# Side-chain swaps in a minibinder against a tautomerase domain protein

The target was a 4-oxalocrotonate tautomerase domain-containing protein.

Target sequence: MPHLTVQIREEALDGSVEPKLIRALTEAVAAVVGEWARPVAVVELLGVPEHRWGTGGIPGRAPAPVVTLNMREGGLTHPRIPDAPARLIGSLTEAVVTVFGEAVRGDVTVLIVGVPAGRSGVGGEVV

Starting minibinder: HWREHLLRFMRRALRRRRRIGLTALPSDREVEAAIDYFFYDEISQPPTPESRAQARALLRALLREYARQ

Structure prediction before any mutation:
Amino acid sequence: MPHLTVQIREEALDGSVEPKLIRALTEAVAAVVGEWARPVAVVELLGVPEHRWGTGGIPGRAPAPVVTLNMREGGLTHPRIPDAPARLIGSLTEAVVTVFGEAVRGDVTVLIVGVPAGRSGVGGEVV
Amino acid sequence: HWREHLLRFMRRALRRRRRIGLTALPSDREVEAAIDYFFYDEISQPPTPESRAQARALLRALLREYARQ
Repeated sequence: MPHLTVQIREEALDGSVEPKLIRALTEAVAAVVGEWARPVAVVELLGVPEHRWGTGGIPGRAPAPVVTLNMREGGLTHPRIPDAPARLIGSLTEAVVTVFGEAVRGDVTVLIVGVPAGRSGVGGEVV
Repeated sequence: HWREHLLRFMRRALRRRRRIGLTALPSDREVEAAIDYFFYDEISQPPTPESRAQARALLRALLREYARQ
């Protein structure tokens, strides 16, 4: 189950951006790992005010979103999806750029986190 | 064990597909893709020819039930 969190400057979340960004990120995952990711992917958008974002020890406005994708390792190592992490980084960056414009591209951070077998749970059960 | 999880996964996925306007039943190709996605992404356990066949039978039965609703 792909689960995305996005840290983004608070003022960017204006009510109109959120559905576009959620859709774009969902499609970006599905384009790499398959259509069945689309109905089950979760995207959480987390607004961060300027005084709570720091770079190099200094508070300040986030230059671009930070995207973290958590998904089970089996999906990242699927034998028919070569280079899935690299393709996901590119696809998710394009999704952000589609919503916010080309100027943010160089500052977008994408983290791909693989969850090993035995390390995820649903309803209190290991899956 | 994974059979119950597969059925929960597919029921949830079908409901969510319907919300985004995808109301057609999955094709045979889409069923095969769902089996691959489930084993690799949902449970991180590569399928065997036997578990694929079992999963296919379960999903076909589920889809027949779903189509009657």

All structures and effects on binding described here were computed predictions, not measurements.

## Around the target's W36 and V127

Carrying A34I, the binder was predicted to attach less firmly than the start, which stayed the working design. A34, on binder helix 2, had rested against the target's W36, and the variant could not be placed reliably. A branched side chain probably did not fit so close to that ring.

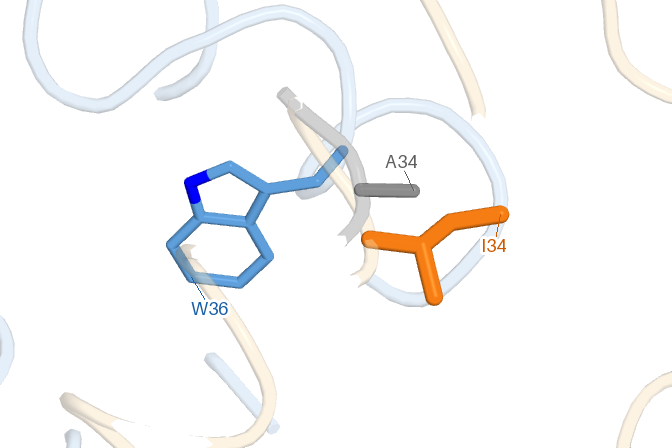
A34I beside the target's W36, with the old side chain in gray, the new one in orange and the target's residues in blue. Dashes in these pictures mark polar contacts in a single prediction; the text goes by what most predictions agree on, which may be fewer bonds.

Judged against the working design, the A33I variant's predicted hold was looser. The binder's A33 had only grazed target W36, and isoleucine left the binding mode uncertain. Light contact evidently did not guarantee spare room, and alanine stayed.

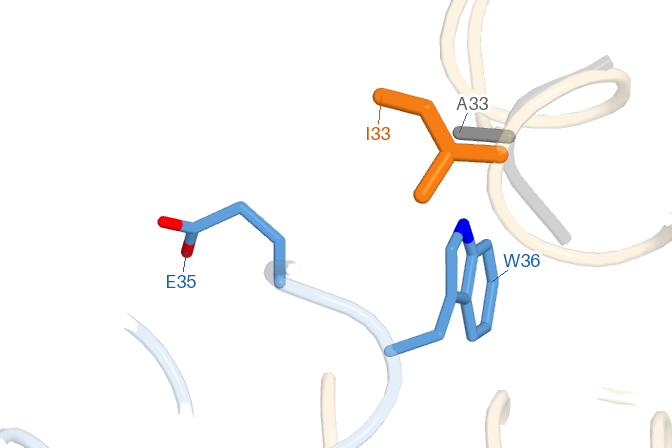
A33I, laid onto the earlier design's pose, with target E35 and W36.

Basically, H5N pushed modelled binding downward. H5, on binder helix 1, had leaned on the target's V127. No dependable complex emerged with asparagine, whose small amide may have covered the valine less well than a ring.

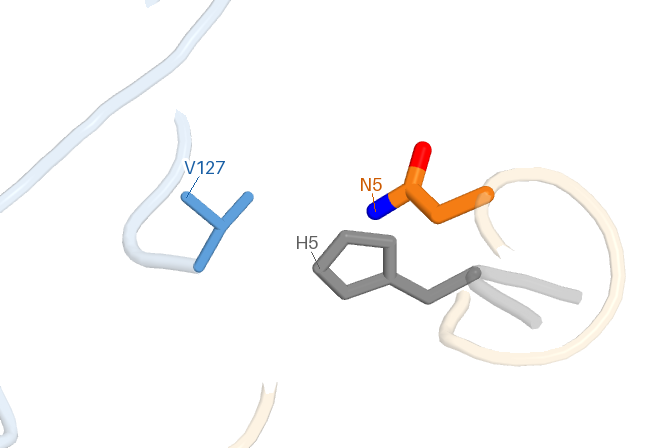
H5N next to target V127.

When the binder carried E30L, Y37W and D41T together, its predicted affinity fell. On helix 2, E30 had made a backbone hydrogen bond with target W36, and Y37 had touched target W36, A37 and V40. D41 had met target G75 and hydrogen-bonded to the backbone of target M1. With three swaps and no trustworthy placement, none could be blamed alone.

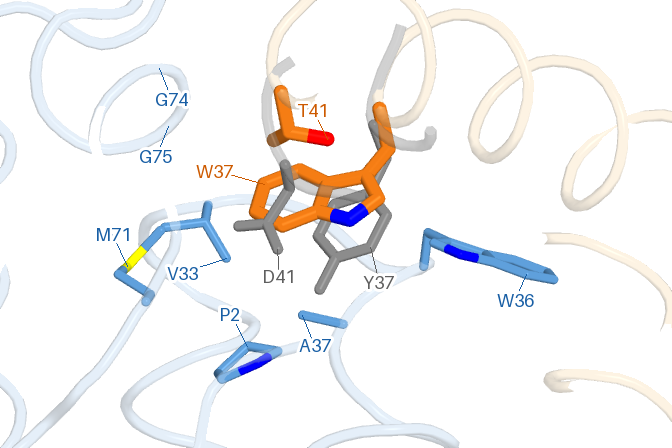
Y37W and D41T among target P2, V33, W36, A37, M71, G74 and G75.

## Helix 1 and the target's R38 and P39

The next step changed the binder by R17E, with no net effect on computed binding. R17 had lain against target W36 and P39, while glutamate kept only P39. Neither the positive charge nor that W36 contact seemed essential, but the swap was not carried forward.

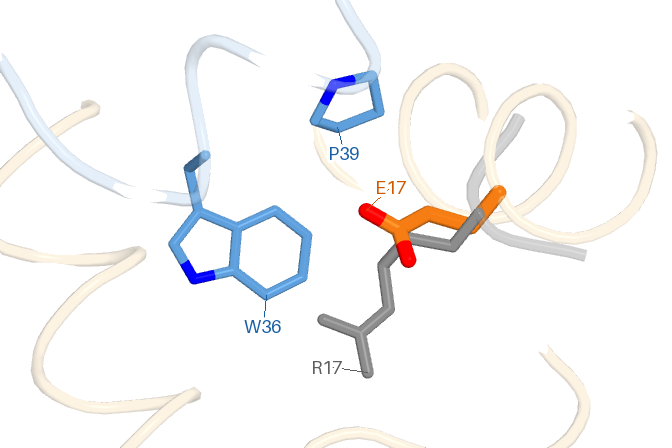
R17E with target W36 and P39.

With R17F, the binder was expected to attach less firmly. Arginine's contacts with target W36 and P39 gave way to an unresolved complex. Since glutamate had been tolerated, the position may have suited a flexible polar chain of either charge better than a rigid, greasy ring.

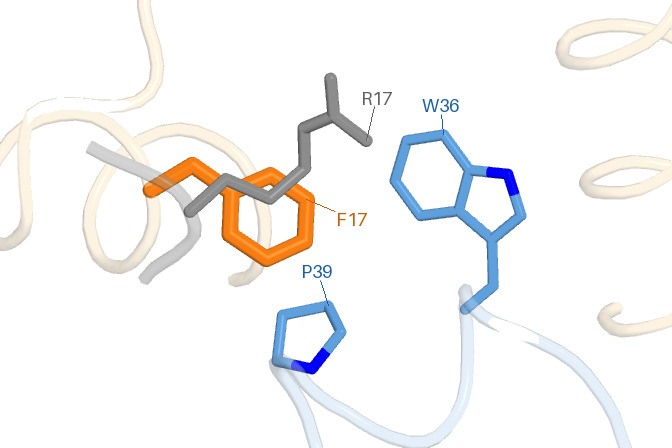
R17F, superposed on the earlier design's pose, with target W36 and P39.

Compared with the working design, the R16W variant's predicted hold was far firmer, and the swap was kept. Arginine had touched target P39 and hydrogen-bonded to the backbone of target V40. Tryptophan instead lay against target R38 and P39, and its broad face plausibly suited them, since aromatic rings pair well with both arginine and proline.

Elsewhere, binder R12 gained contact with target V40, while binder R17 left target P39 and binder D41 lost its bond to target M1. The new packing apparently outweighed those losses.

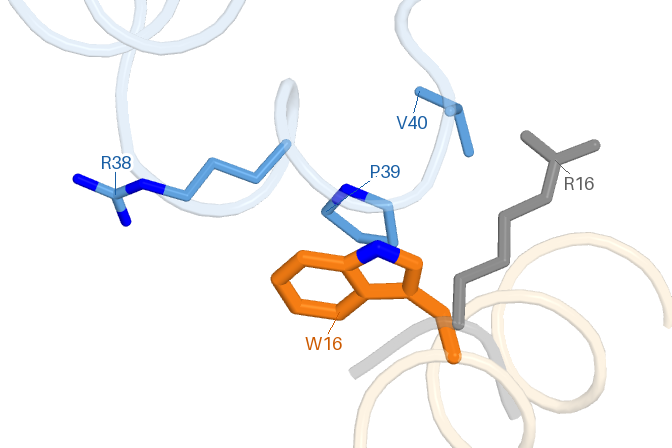
R16W with target R38, P39 and V40.

Together, A13L, E30D and E42A pushed predicted binding sharply downward. Binder A13 had nestled against target W36 and P39, and binder E30 had kept its backbone bond with W36 despite the like charge of target E35 nearby. Binder E42 had made hydrogen bonds involving backbone atoms with target M1 and R72. The variant found no convincing position; crowding at 13 was one possible cause, though it was not isolated.

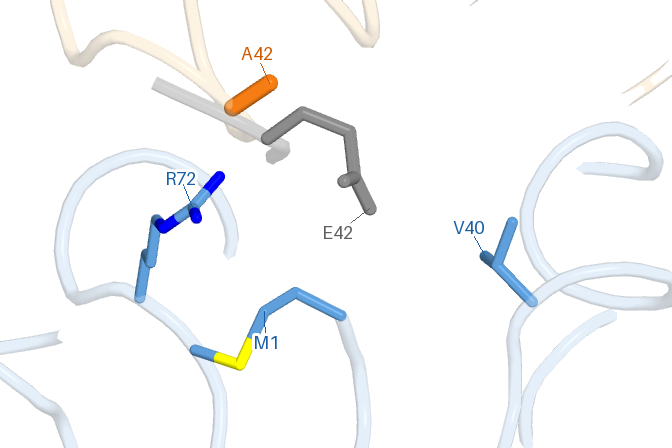
E42A with target M1, V40 and R72.

When the binder carried A13Y alone, its computed affinity fell steeply. Alanine's methyl group had fitted against target W36 and P39, whereas tyrosine gave no reliable complex. Both larger residues tried at 13 came with large losses, suggesting a tight space.

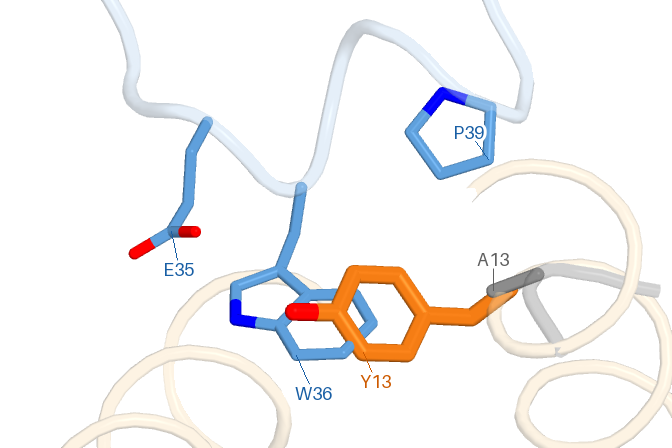
A13Y, overlaid on the earlier design's pose, with target E35, W36 and P39.

## The target's C-terminal stretch

The binder was then changed by E4R, and what followed for predicted binding was enhancement. E4, early in helix 1, had lacked a lasting partner, but arginine formed a salt bridge with target E125, the likely source of the gain.

Binder H5 also picked up a hydrogen bond to E125, and binder D41 gained backbone bonds with target M1 and R72. The binder's R12 lost target V40, and its S44 lost a bond to target G74. E4R joined the working design.

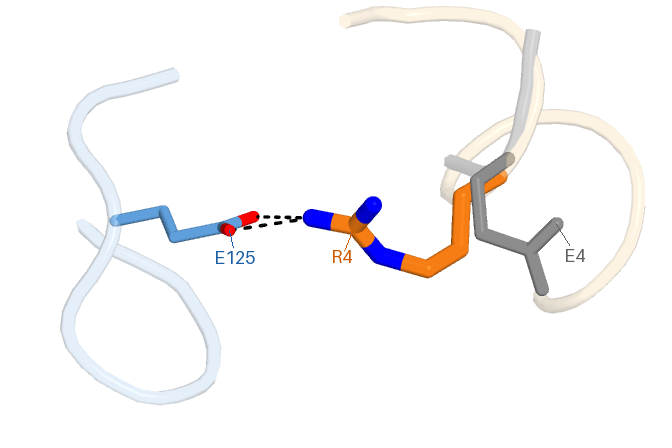
E4R with target E125.

Carrying S44D, the binder attached less firmly in the prediction. Serine, in the loop after helix 2, had touched target A117. Aspartate kept that contact, added target R72 and hydrogen-bonded to the backbone of target G74. These contacts did not explain the loss, and serine stayed.

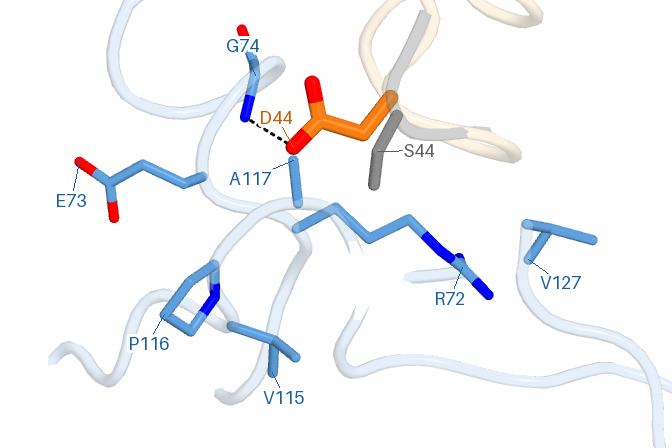
S44D among target R72, E73, G74, V115, P116, A117 and V127.

## Helix 2 and the target's M71 to I81 segment

Set against the working design, the variant with W16V, Y37W and I43M had a far looser predicted hold. Binder W16 had covered target R38 and P39, binder Y37 had met target W36, A37 and V40, and binder I43 had touched target V127. The new arrangement was too uncertain to read. Removing the ring at 16 was a natural suspect, although Y37W had also appeared in an earlier losing combination.

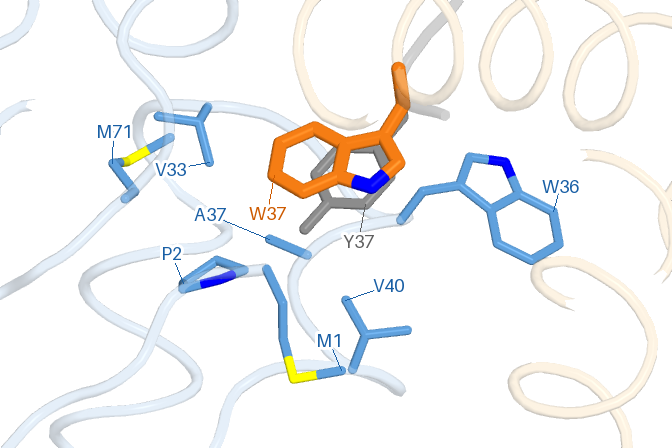
Y37W among target M1, P2, V33, W36, A37, V40 and M71.

Combining H5R, Y40M and S44D drove modelled binding far downward. At binder position 5, arginine kept target V127 but lost V122 and the hydrogen bond to E125. At 40, methionine touched target G75, H78 and I81, giving up tyrosine's contacts with G74 and P79 and the backbone bond to G75.

Binder D44 formed a salt bridge with target R72, while binder E42 let go of target M1. The salt bridge did not rescue the combination, and S44D had already been unfavorable alone.

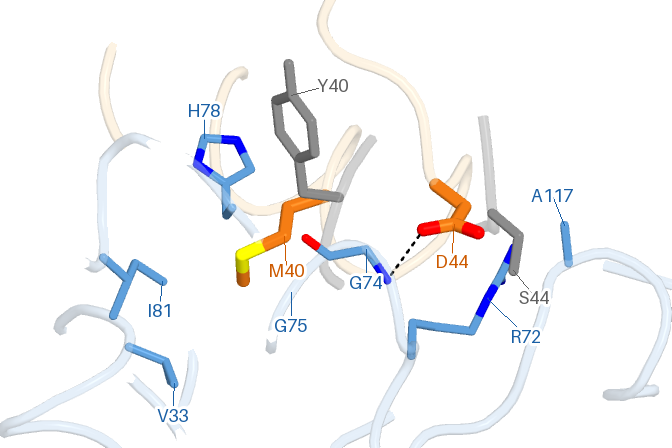
Y40M and S44D with target V33, R72, G74, G75, H78, I81 and A117.

Once the binder carried L22E, Y37F and D41F, its predicted affinity rose, and all three entered the working design. D41 had offered backbone bonds to target M1 and R72. Phenylalanine kept the R72 bond and settled among target V33, M71, G75, H78 and I81, a largely nonpolar group better matched to a ring than to a carboxylate.

Binder F37 kept tyrosine's partners and added target P2, while binder E42 lost its packing against target M1. Loop position 22 made no sustained contact either way. F41 looked the likeliest contributor, but no step tested it alone.

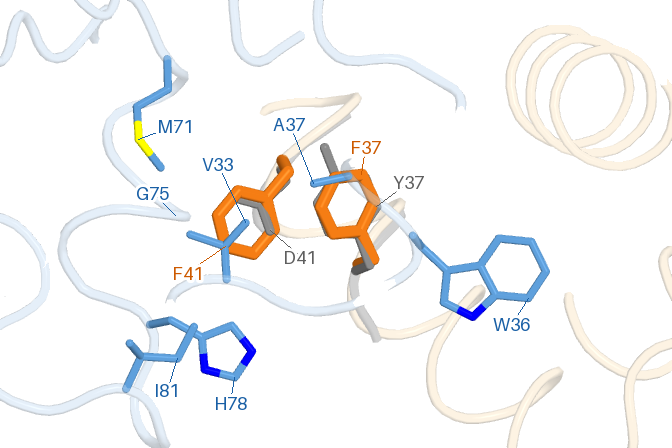
D41F and Y37F with target V33, W36, A37, M71, G75, H78 and I81.

## The flanking rings and loops

Changing the binder by W16F brought a predicted impairment. Phenylalanine still touched target P39 but no longer met R38. The larger indole was apparently needed to span both, and tryptophan stayed.

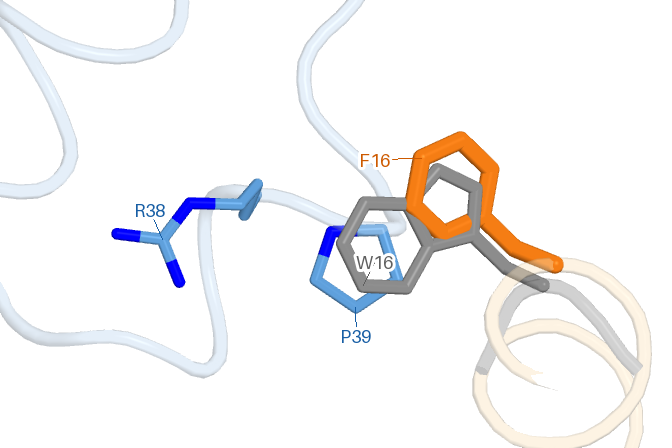
W16F with target R38 and P39.

Carrying I43T, the binder was expected to attach with about equal firmness. Isoleucine had rested on target V127, whereas threonine only brushed target R72 and V127, and binder E42 lost its backbone bond with R72. Those contacts seemed to matter little, and I43 was left in place.

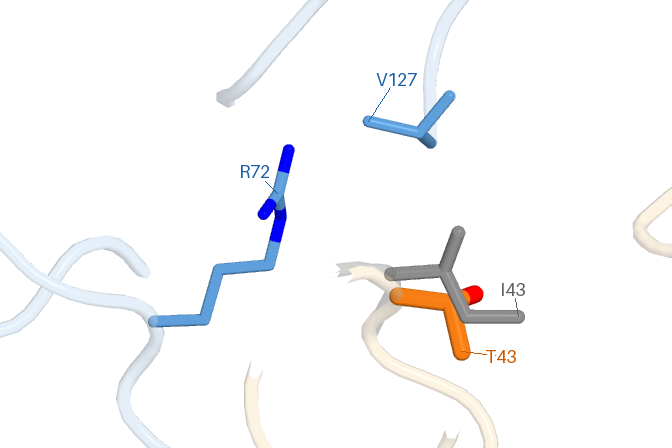
I43T with target R72 and V127.

Next to the working design, the S27D variant's computed hold was neither firmer nor looser. This position, in the loop before helix 2, had no regular target partner as serine or aspartate, which fitted the result. The swap was not kept.

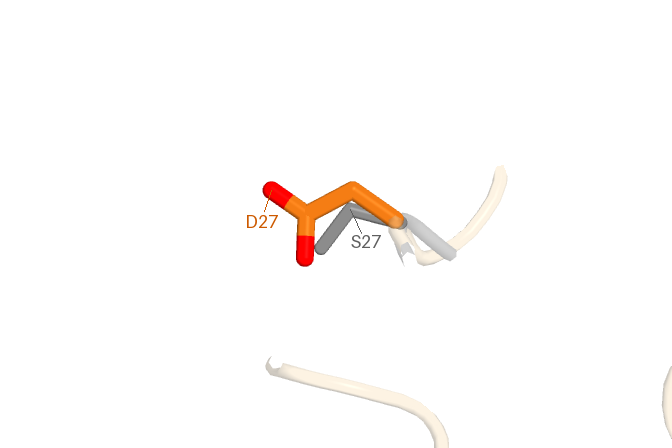
S27D, with no target residue near enough to draw.

Taken together, H5D, M10V and Y40D pushed predicted binding steeply downward. Binder D5 lost target V122 and E125 and scarcely reached V127, while binder V10 lost methionine's contact with target W36. Binder D40 touched and hydrogen-bonded to target H78 but lost G74, P79 and the backbone bond to G75.

Binder R17 also came off target W36, and new contacts from binder R12 and F37 did not compensate. Shortening three interface side chains probably removed too much packing, though their shares could not be separated.

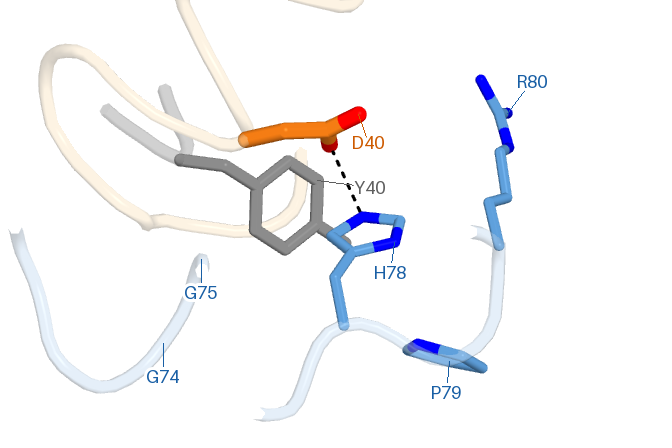
Y40D with target G74, G75, H78, P79 and R80.

## The interface as a whole

The best design carried E4R, R16W, L22E, Y37F and D41F. It was predicted to bind far better than the start, with a confidently modelled interface.

Final sequence: HWRRHLLRFMRRALRWRRRIGETALPSDREVEAAIDFFFYFEISQPPTPESRAQARALLRALLREYARQ

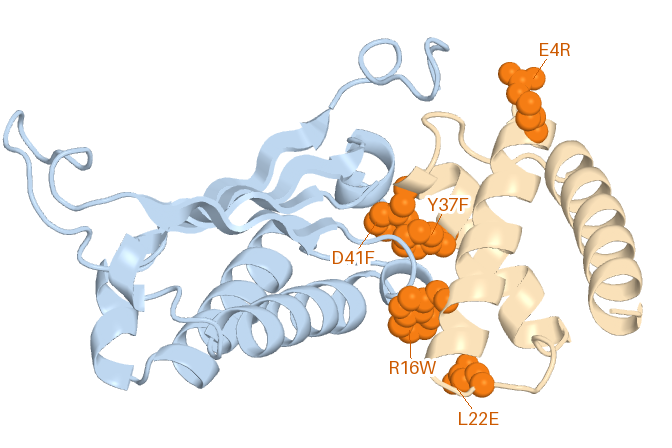
The whole final complex, with the target in pale blue, the binder in pale orange and side chains differing from the start as orange spheres.

The predictions favored aromatic coverage of several target patches. The clearest case was tryptophan at binder position 16, spanning target R38 and P39. Support came only from combined swaps for phenylalanine at 41 near target M71 and I81, phenylalanine at 37 and methionine at 10 against target W36, and tyrosine at 40 against target H78 and P79. Near the target's E125 and V127, the predictions preferred arginine at binder position 4 and histidine at 5.

Binder positions 17, 27 and 43 tolerated the polar swaps tried. The predictions favored keeping alanine at binder positions 13, 33 and 34 around target W36, and argued against added bulk there, phenylalanine at 17, a smaller ring at 16 and aspartate at 44.